# Swapping side chains on a minibinder against D3 protein

The starting design was a 94-residue minibinder modelled in complex with D3 protein. All structures and changes in binding described here were computed, and none was measured.

Target sequence: MPWTDESKAQAVAMYEEAEPTPETSMEIVKEIAEELSESPNGVRMILTKAGVYVKKTPATKSSGGSTSTGGRISKADAVEKLTAALTDIGAEVDEDIVGKLTGKAAMYFAGVISQAGN

Starting binder: SPVDPDAVEAALDEIEANLPSDPAIAAVFRIVIRRIRRLLRELRRFRRRLRRLRRMRGARRRQRLVERLIRRFDRKINNLLAALQRMAAHFRNN

Folding the sequences together gives this model.
């Protein structure tokens, strides 16, 4: 369904009223999308074109390259899963800090935190 | 269920005062605690905005948006606090 000038203006007004921050930006976009029956990407594009979009805090990219062997989880794999879970909840992660965990502890944290994120 | 920010802060303070002795484990707790505190700041901001919007005429769509944002942040905070409390229980005797 095409965007009208009115629906674009409504999206901008709703976004600005919510006083977005890098921490809340994408959550606000998701709620506007639901309210207007549009996709979140469509809303974000309208806000960007209008010059009002607040860029969300970028997720830290983890280096891929670890290959899982069978059903065992290496310490490196467990730490990678924990880093991903923490990033998903929006936390800032220092890999040196989490890398000092045992694999067992890292796997426990990854499980509990990933469940809390969704 | 709606978050009580003062109750959450008190729970976070108690957990932070009783962190596990292992520095790496304690660091994970601090990461989650800090994230919950940031979410609480945003929740308080949304609640203030809702109070303002409720005094305005013709703001029902914007009011509904902020109400949904509050519920979303309530869920995030409750889920993370529950996870943190499970973590605290898991490491209590370690």
């Amino acid at each position: 369904m095409p965007w009208t000038d009115e629906s674009k203006a409504q999206a901008v007004a709703m976004y600005e009223e919510a006083e977005p921050t890098p921490e809340t930006s994408m959550e606000i976009v998701k709620e506007i999308a639901e309210e207007l029956s549009e996709s979140p990407n469509g809303v974000r594009m309208i806000l960007t074109k209008a010059g009002v979009y607040v860029k969300k805090t970028p997720a830290t990219k983890s280096s891929g390259g670890s290959t899982s062997t069978g059903g065992r989880i290496s310490k490196a794999d467990a730490v990678e899963k924990l880093t991903a879970a923490l990033t998903d909840i929006g936390a800032e992660v220092d890999e040196d800090i989490v890398g000092k965990l045992t694999g067992k502890a890292a796997m426990y944290f990854a499980g509990v935190i990933s469940q809390a994120g969704n | 269920s709606p978050v009580d920010p003062d109750a959450v802060e008190a729970a976070l303070d108690e957990i932070e005062a009783n962190l596990p002795s292992d520095p790496a484990i304690a660091a994970v707790f601090r990461i989650v605690i800090r994230r919950i505190r940031r979410l609480l700041r945003e929740l308080r901001r949304f609640r203030r905005r809702l109070r303002r919007l409720r005094r305005m005429r013709g703001a029902r769509r914007r009011q509904r948006l902020v109400e949904r944002l509050i519920r979303r942040f309530d869920r995030k905070i409750n889920n993370l606090l529950a996870a943190l409390q499970r973590m605290a229980a898991h490491f209590r005797n370690n």

The binder met the target with its second and third helices. In one region, binder I25, V28, F29, M87 and F91 gathered around target F109, with target L101, Y108 and V112 also in contact. In another, binder arginines formed salt bridges with target E19, E23, E27, E31 and E35, while binder L65 and L69 lay against target M14 and I28, respectively.

## Step 1. Positions 25 and 91

I to V at position 25 with F to H at position 91 was predicted to be equivalent to the start. Both new side chains still touched target F109, although the smaller, more polar histidine lost target Y108. The pair was not kept.

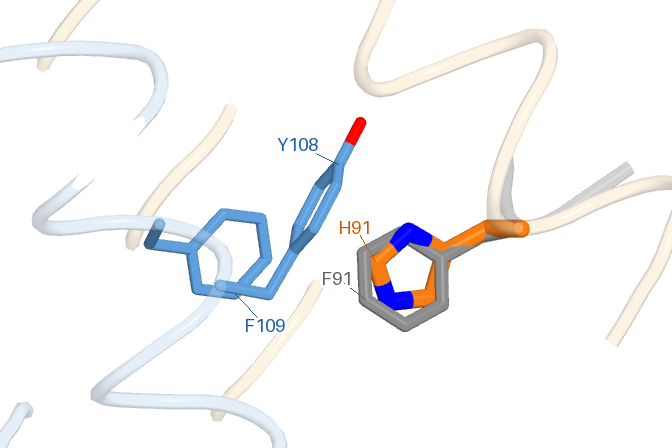
F to H at position 91 beside target Y108 and F109, with the old side chain gray, the new one orange and target residues blue. Throughout, dashed lines are the polar contacts of just the one model drawn; the text goes by what most predictions agree on, which may be fewer bonds.

## Step 2. Positions 28 and 79

After V to F at position 28 and N to D at position 79, predicted binding remained comparable. The phenylalanine kept target L101 and F109 and also reached L82, L86 and I113, while the aspartate stayed against target A116. Binder R38, however, lost its salt bridge to target E23. Wider hydrophobic contact brought no net gain, and both swaps were dropped.

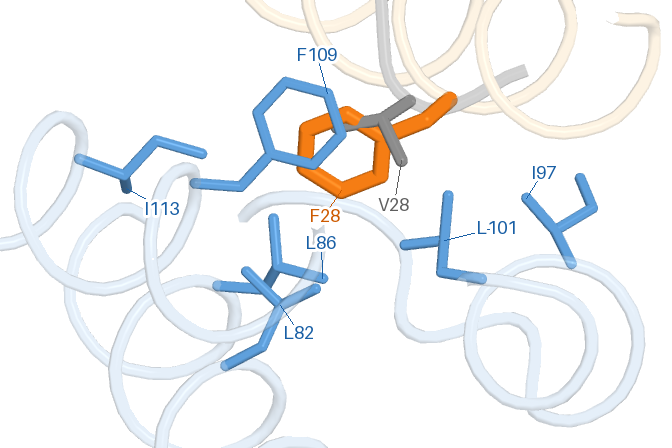
V to F at position 28 among target L82, L86, I97, L101, F109 and I113.

## Step 3. Positions 42 and 64

Taken together, E to L at position 42 and R to K at position 64 appeared binding-neutral in the model. The leucine touched target E23 as well as T24, and the lysine preserved the positive charge and the salt bridge to target E35. Elsewhere, binder R72 gained a salt bridge and binder R68 lost one. Neither swap was retained.

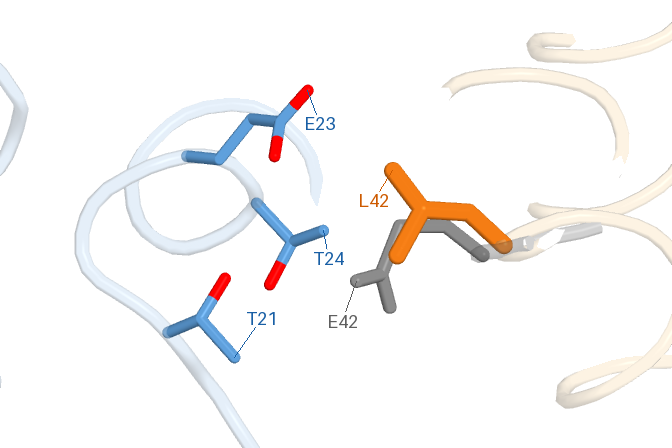
E to L at position 42 near target T21, E23 and T24.

## Step 4. Position 61

R to Y at position 61 was computed to be on a par with the start. The arginine had touched target Q10 and M14 and formed a salt bridge with E35, whereas the tyrosine merely rested against E35. That charge pair therefore seemed dispensable, though the arginine stayed.

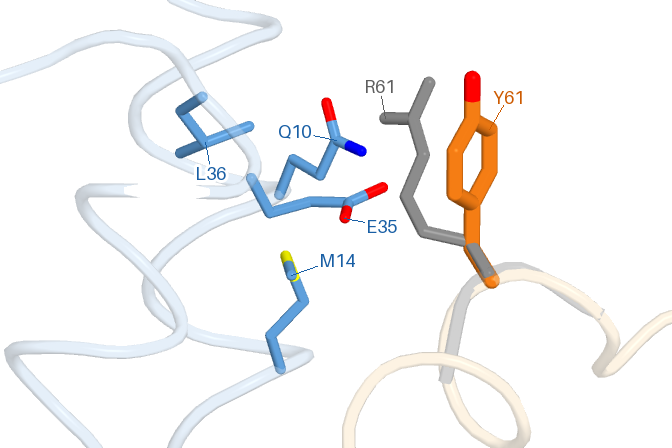
R to Y at position 61 near target Q10, M14, E35 and L36.

## Step 5. Positions 27 and 72

Predicted binding changed little after A to L at position 27 and R to K at position 72. The leucine turned a faint contact with target I97 into a fuller one. The lysine kept both salt bridges, to target E27 and E31, suggesting that either positive side chain could serve. The pair was set aside.

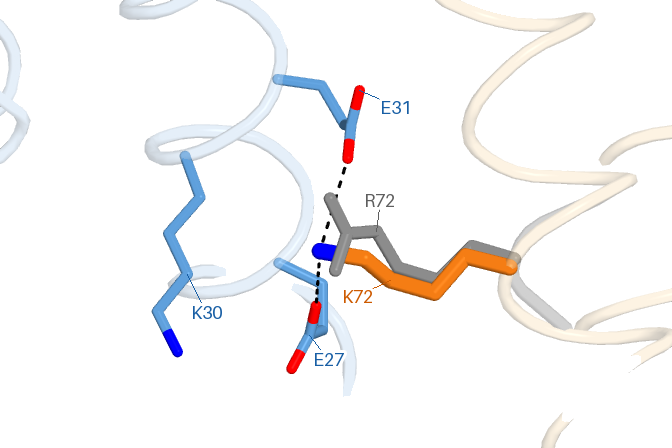
R to K at position 72 near target E27, K30 and E31.

## Step 6. Position 42

On its own, E to Q at position 42 appeared to leave predicted binding unchanged. Glutamine is about the size of glutamate but uncharged, and it touched target T24 just as before. The starting design remained the best so far.

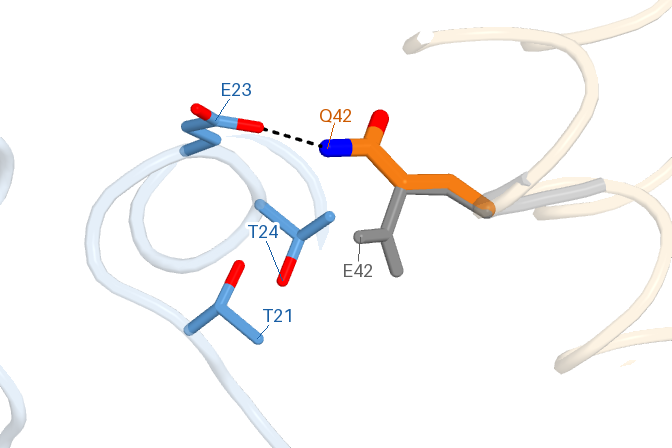
E to Q at position 42 near target T21, E23 and T24.

## Step 7. Position 42

E to D at position 42 gave stronger predicted binding than the start and was carried forward. The shorter side chain still touched target T24 but sat close to the like charge of target E23, normally a drawback. Binder R64 and R72 gained contacts with target E35 and K30, while binder F46 and L69 lost T24 and E27. These changes did not clearly explain the improvement.

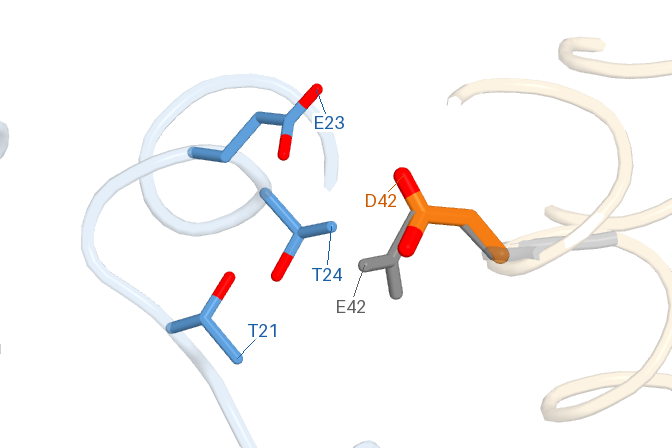
E to D at position 42 near target T21, E23 and T24.

## Step 8. Position 61

With R to A at position 61, modelled binding stayed comparable to the best design so far, now the D42 variant. The arginine had lain against target Q10, M14, E35 and L36, while alanine only grazed the first two. Those contacts apparently contributed little. The swap was not adopted.

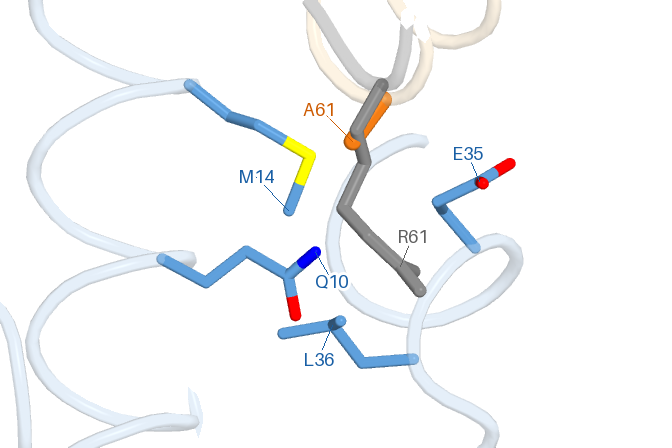
R to A at position 61 near target Q10, M14, E35 and L36.

## Step 9. Positions 31 and 87

Together, I to Y at position 31 and M to F at position 87 were predicted to disfavor binding strongly. The isoleucine had brushed target L86, A91 and E92, but the tyrosine found no stable contact. The phenylalanine kept target F109 and exchanged V112 for I113.

The binder shifted on the target, and binder R35 lost its hydrogen bond to the backbone of target I89. One or both rigid rings may have been hard to accommodate, but their effects could not be separated. Both were discarded.

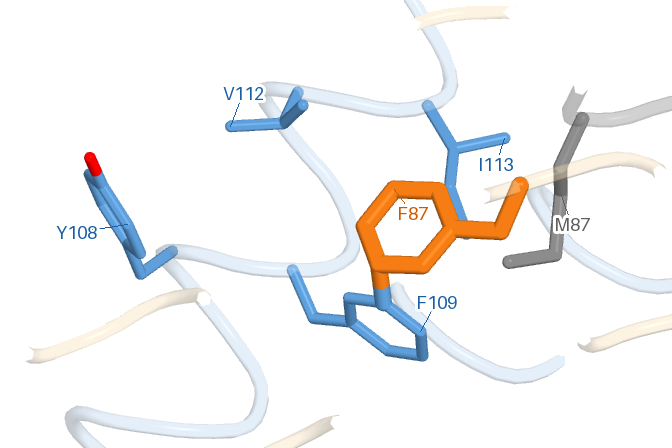
M to F at position 87 near target Y108, F109, V112 and I113.

## Step 10. Positions 35 and 80

R to Y at position 35 with L to I at position 80 was predicted to match the best design so far. The tyrosine kept the hydrogen bond to the backbone of target I89 and lay against that residue, but gave up the arginine's salt bridge to target E23 and contacts with G90 and A91. The isoleucine left target I89 and only skimmed A116. The pair was not kept.

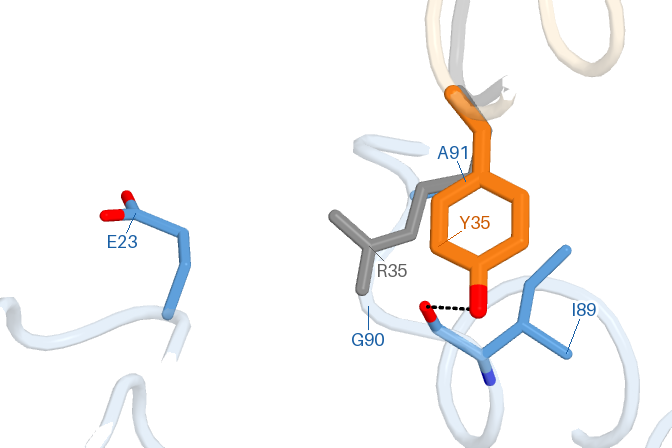
R to Y at position 35 near target E23, I89, G90 and A91.

## Step 11. Positions 29 and 35

Computed binding held about level after F to G at position 29 and R to K at position 35. Glycine lost the contact with target F109, perhaps offset by new contacts from binder A27, M87 and F91. Lysine lost the salt bridge to target E23 but, like tyrosine, kept the hydrogen bond to target I89. Neither swap went forward.

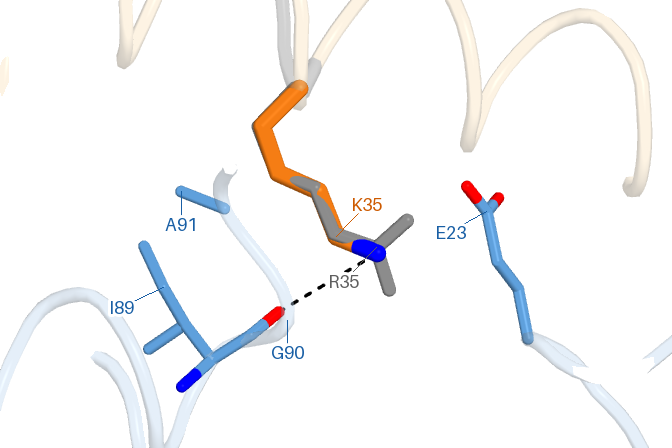
R to K at position 35 near target E23, I89, G90 and A91.

## Step 12. Positions 69 and 86

As a pair, L to F at position 69 and R to Q at position 86 appeared to favor binding in the model, and both joined D42 in the best design so far. The phenylalanine offered a broader hydrophobic face to the same target residues, I28 and E31. At position 86, a backbone hydrogen bond with target Y108 gave way to contact with V112, and neighboring binder M87 reached target I113.

A closer fit at either site may have outweighed the losses, which included the salt bridge from binder R62 to target E17. Neither swap was tested alone.

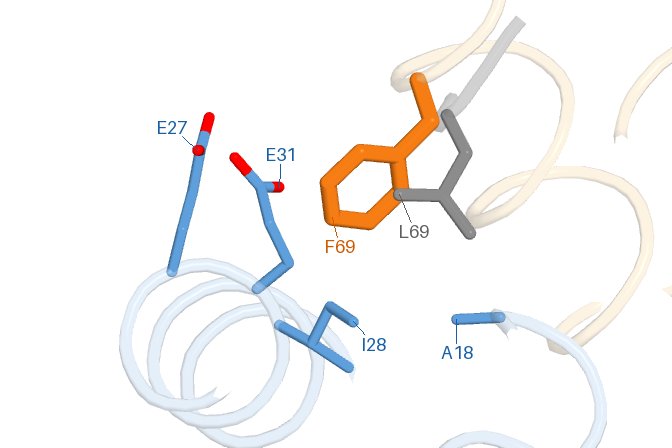
L to F at position 69 near target A18, E27, I28 and E31.

## Step 13. Position 46

F to L at position 46 was predicted to be equivalent to the best design so far. Both side chains touched target A18, so this small hydrophobic contact did not seem to need a ring. The phenylalanine stayed.

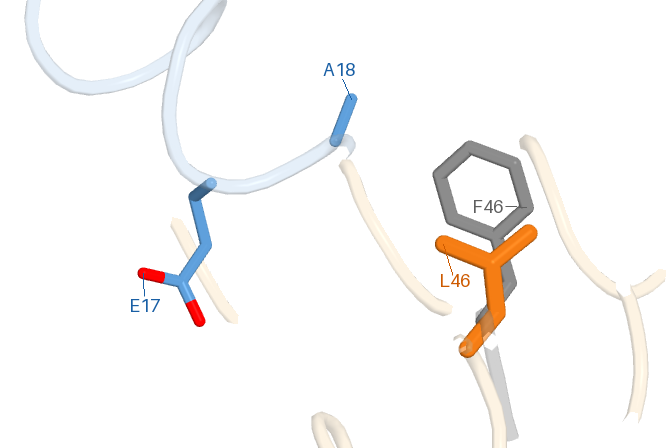
F to L at position 46 near target E17 and A18.

## Step 14. Position 67

Predicted binding remained similar after E to Q at position 67. Removing a negative charge might suit an acidic partner, but neither side chain made lasting contact with the target. Binder R68 gained a contact with target E31, and the swap was dropped.

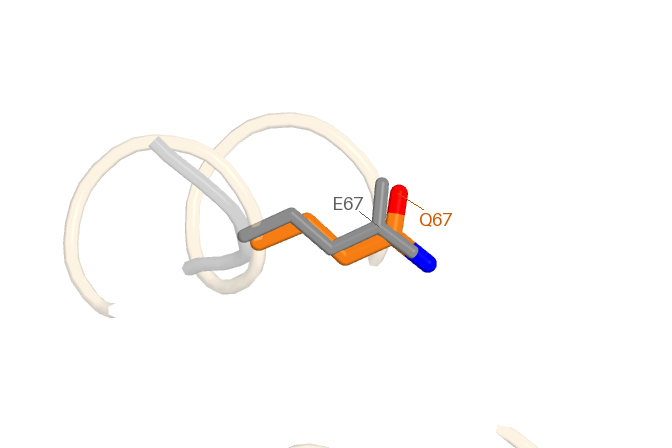
E to Q at position 67, with no target residue close enough to be drawn.

## Step 15. Position 61

By itself, R to M at position 61 looked binding-neutral in the prediction and was not kept. The arginine had touched target E35 and L36, whereas methionine lay against Q10, M14 and L36. As with tyrosine and alanine, changing this position's contacts made little difference.

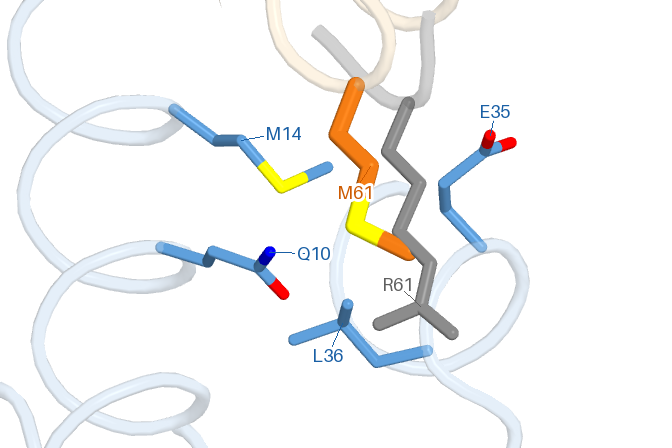
R to M at position 61 near target Q10, M14, E35 and L36.

## Step 16. Position 53

L to Y at position 53 was computed to bind about as well as the best design so far. The leucine's contact with target E17 disappeared and the tyrosine found no steady replacement, while binder F69 gained target A18. The leucine was retained.

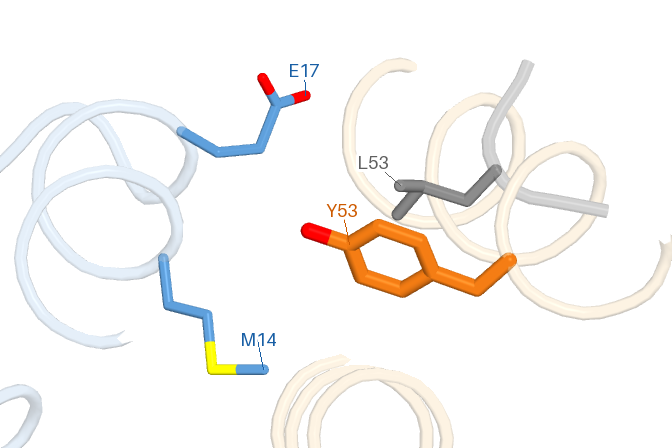
L to Y at position 53 near target M14 and E17.

## The final design

The best design overall came from step 12 and carried E to D at position 42, L to F at position 69 and R to Q at position 86. It was predicted to bind far better than the start, with a confidently modelled interface.

Final binder: SPVDPDAVEAALDEIEANLPSDPAIAAVFRIVIRRIRRLLRDLRRFRRRLRRLRRMRGARRRQRLVERFIRRFDRKINNLLAALQQMAAHFRNN

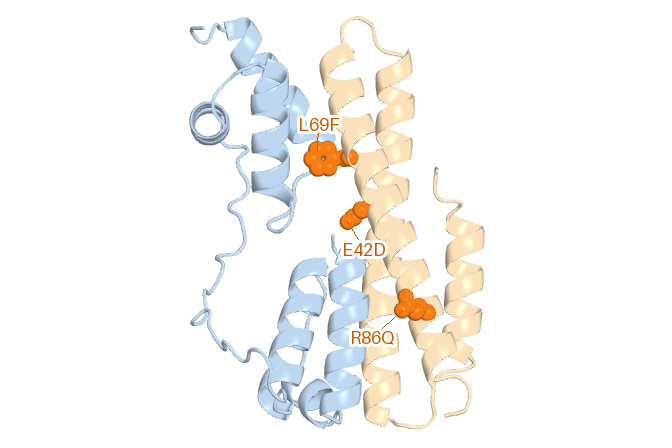
The whole final complex, with the target pale blue, the binder pale orange and side chains that differ from the start shown as orange spheres.

## What the target wants from a binder

The predictions favored a binder covering two regions. Around target L101, Y108, F109, V112 and I113, hydrophobic side chains at binder positions 25, 28, 87 and 91 supplied much of the contact, with some latitude in size. Across the acidic region, binder R45 and R49 paired with target E19, R49 also with E17, and R64, R68 and R72 with E31 or E35. Lysine preserved the salt bridges at 64 and 72. Binder L65 and F69 added hydrophobic contact with target M14 and I28.

The predicted gains came from aspartate at 42, for unclear reasons, and from phenylalanine at 69 combined with glutamine at 86. Position 35 kept its hydrogen bond to the backbone of target I89 as arginine, lysine or tyrosine. Positions 46, 53, 61 and 67 tolerated the swaps tried without benefit.

The combination to avoid was tyrosine at 31 with phenylalanine at 87, which shifted the binder and greatly weakened predicted binding. Extra contacts alone were a poor guide to what the predictions favored.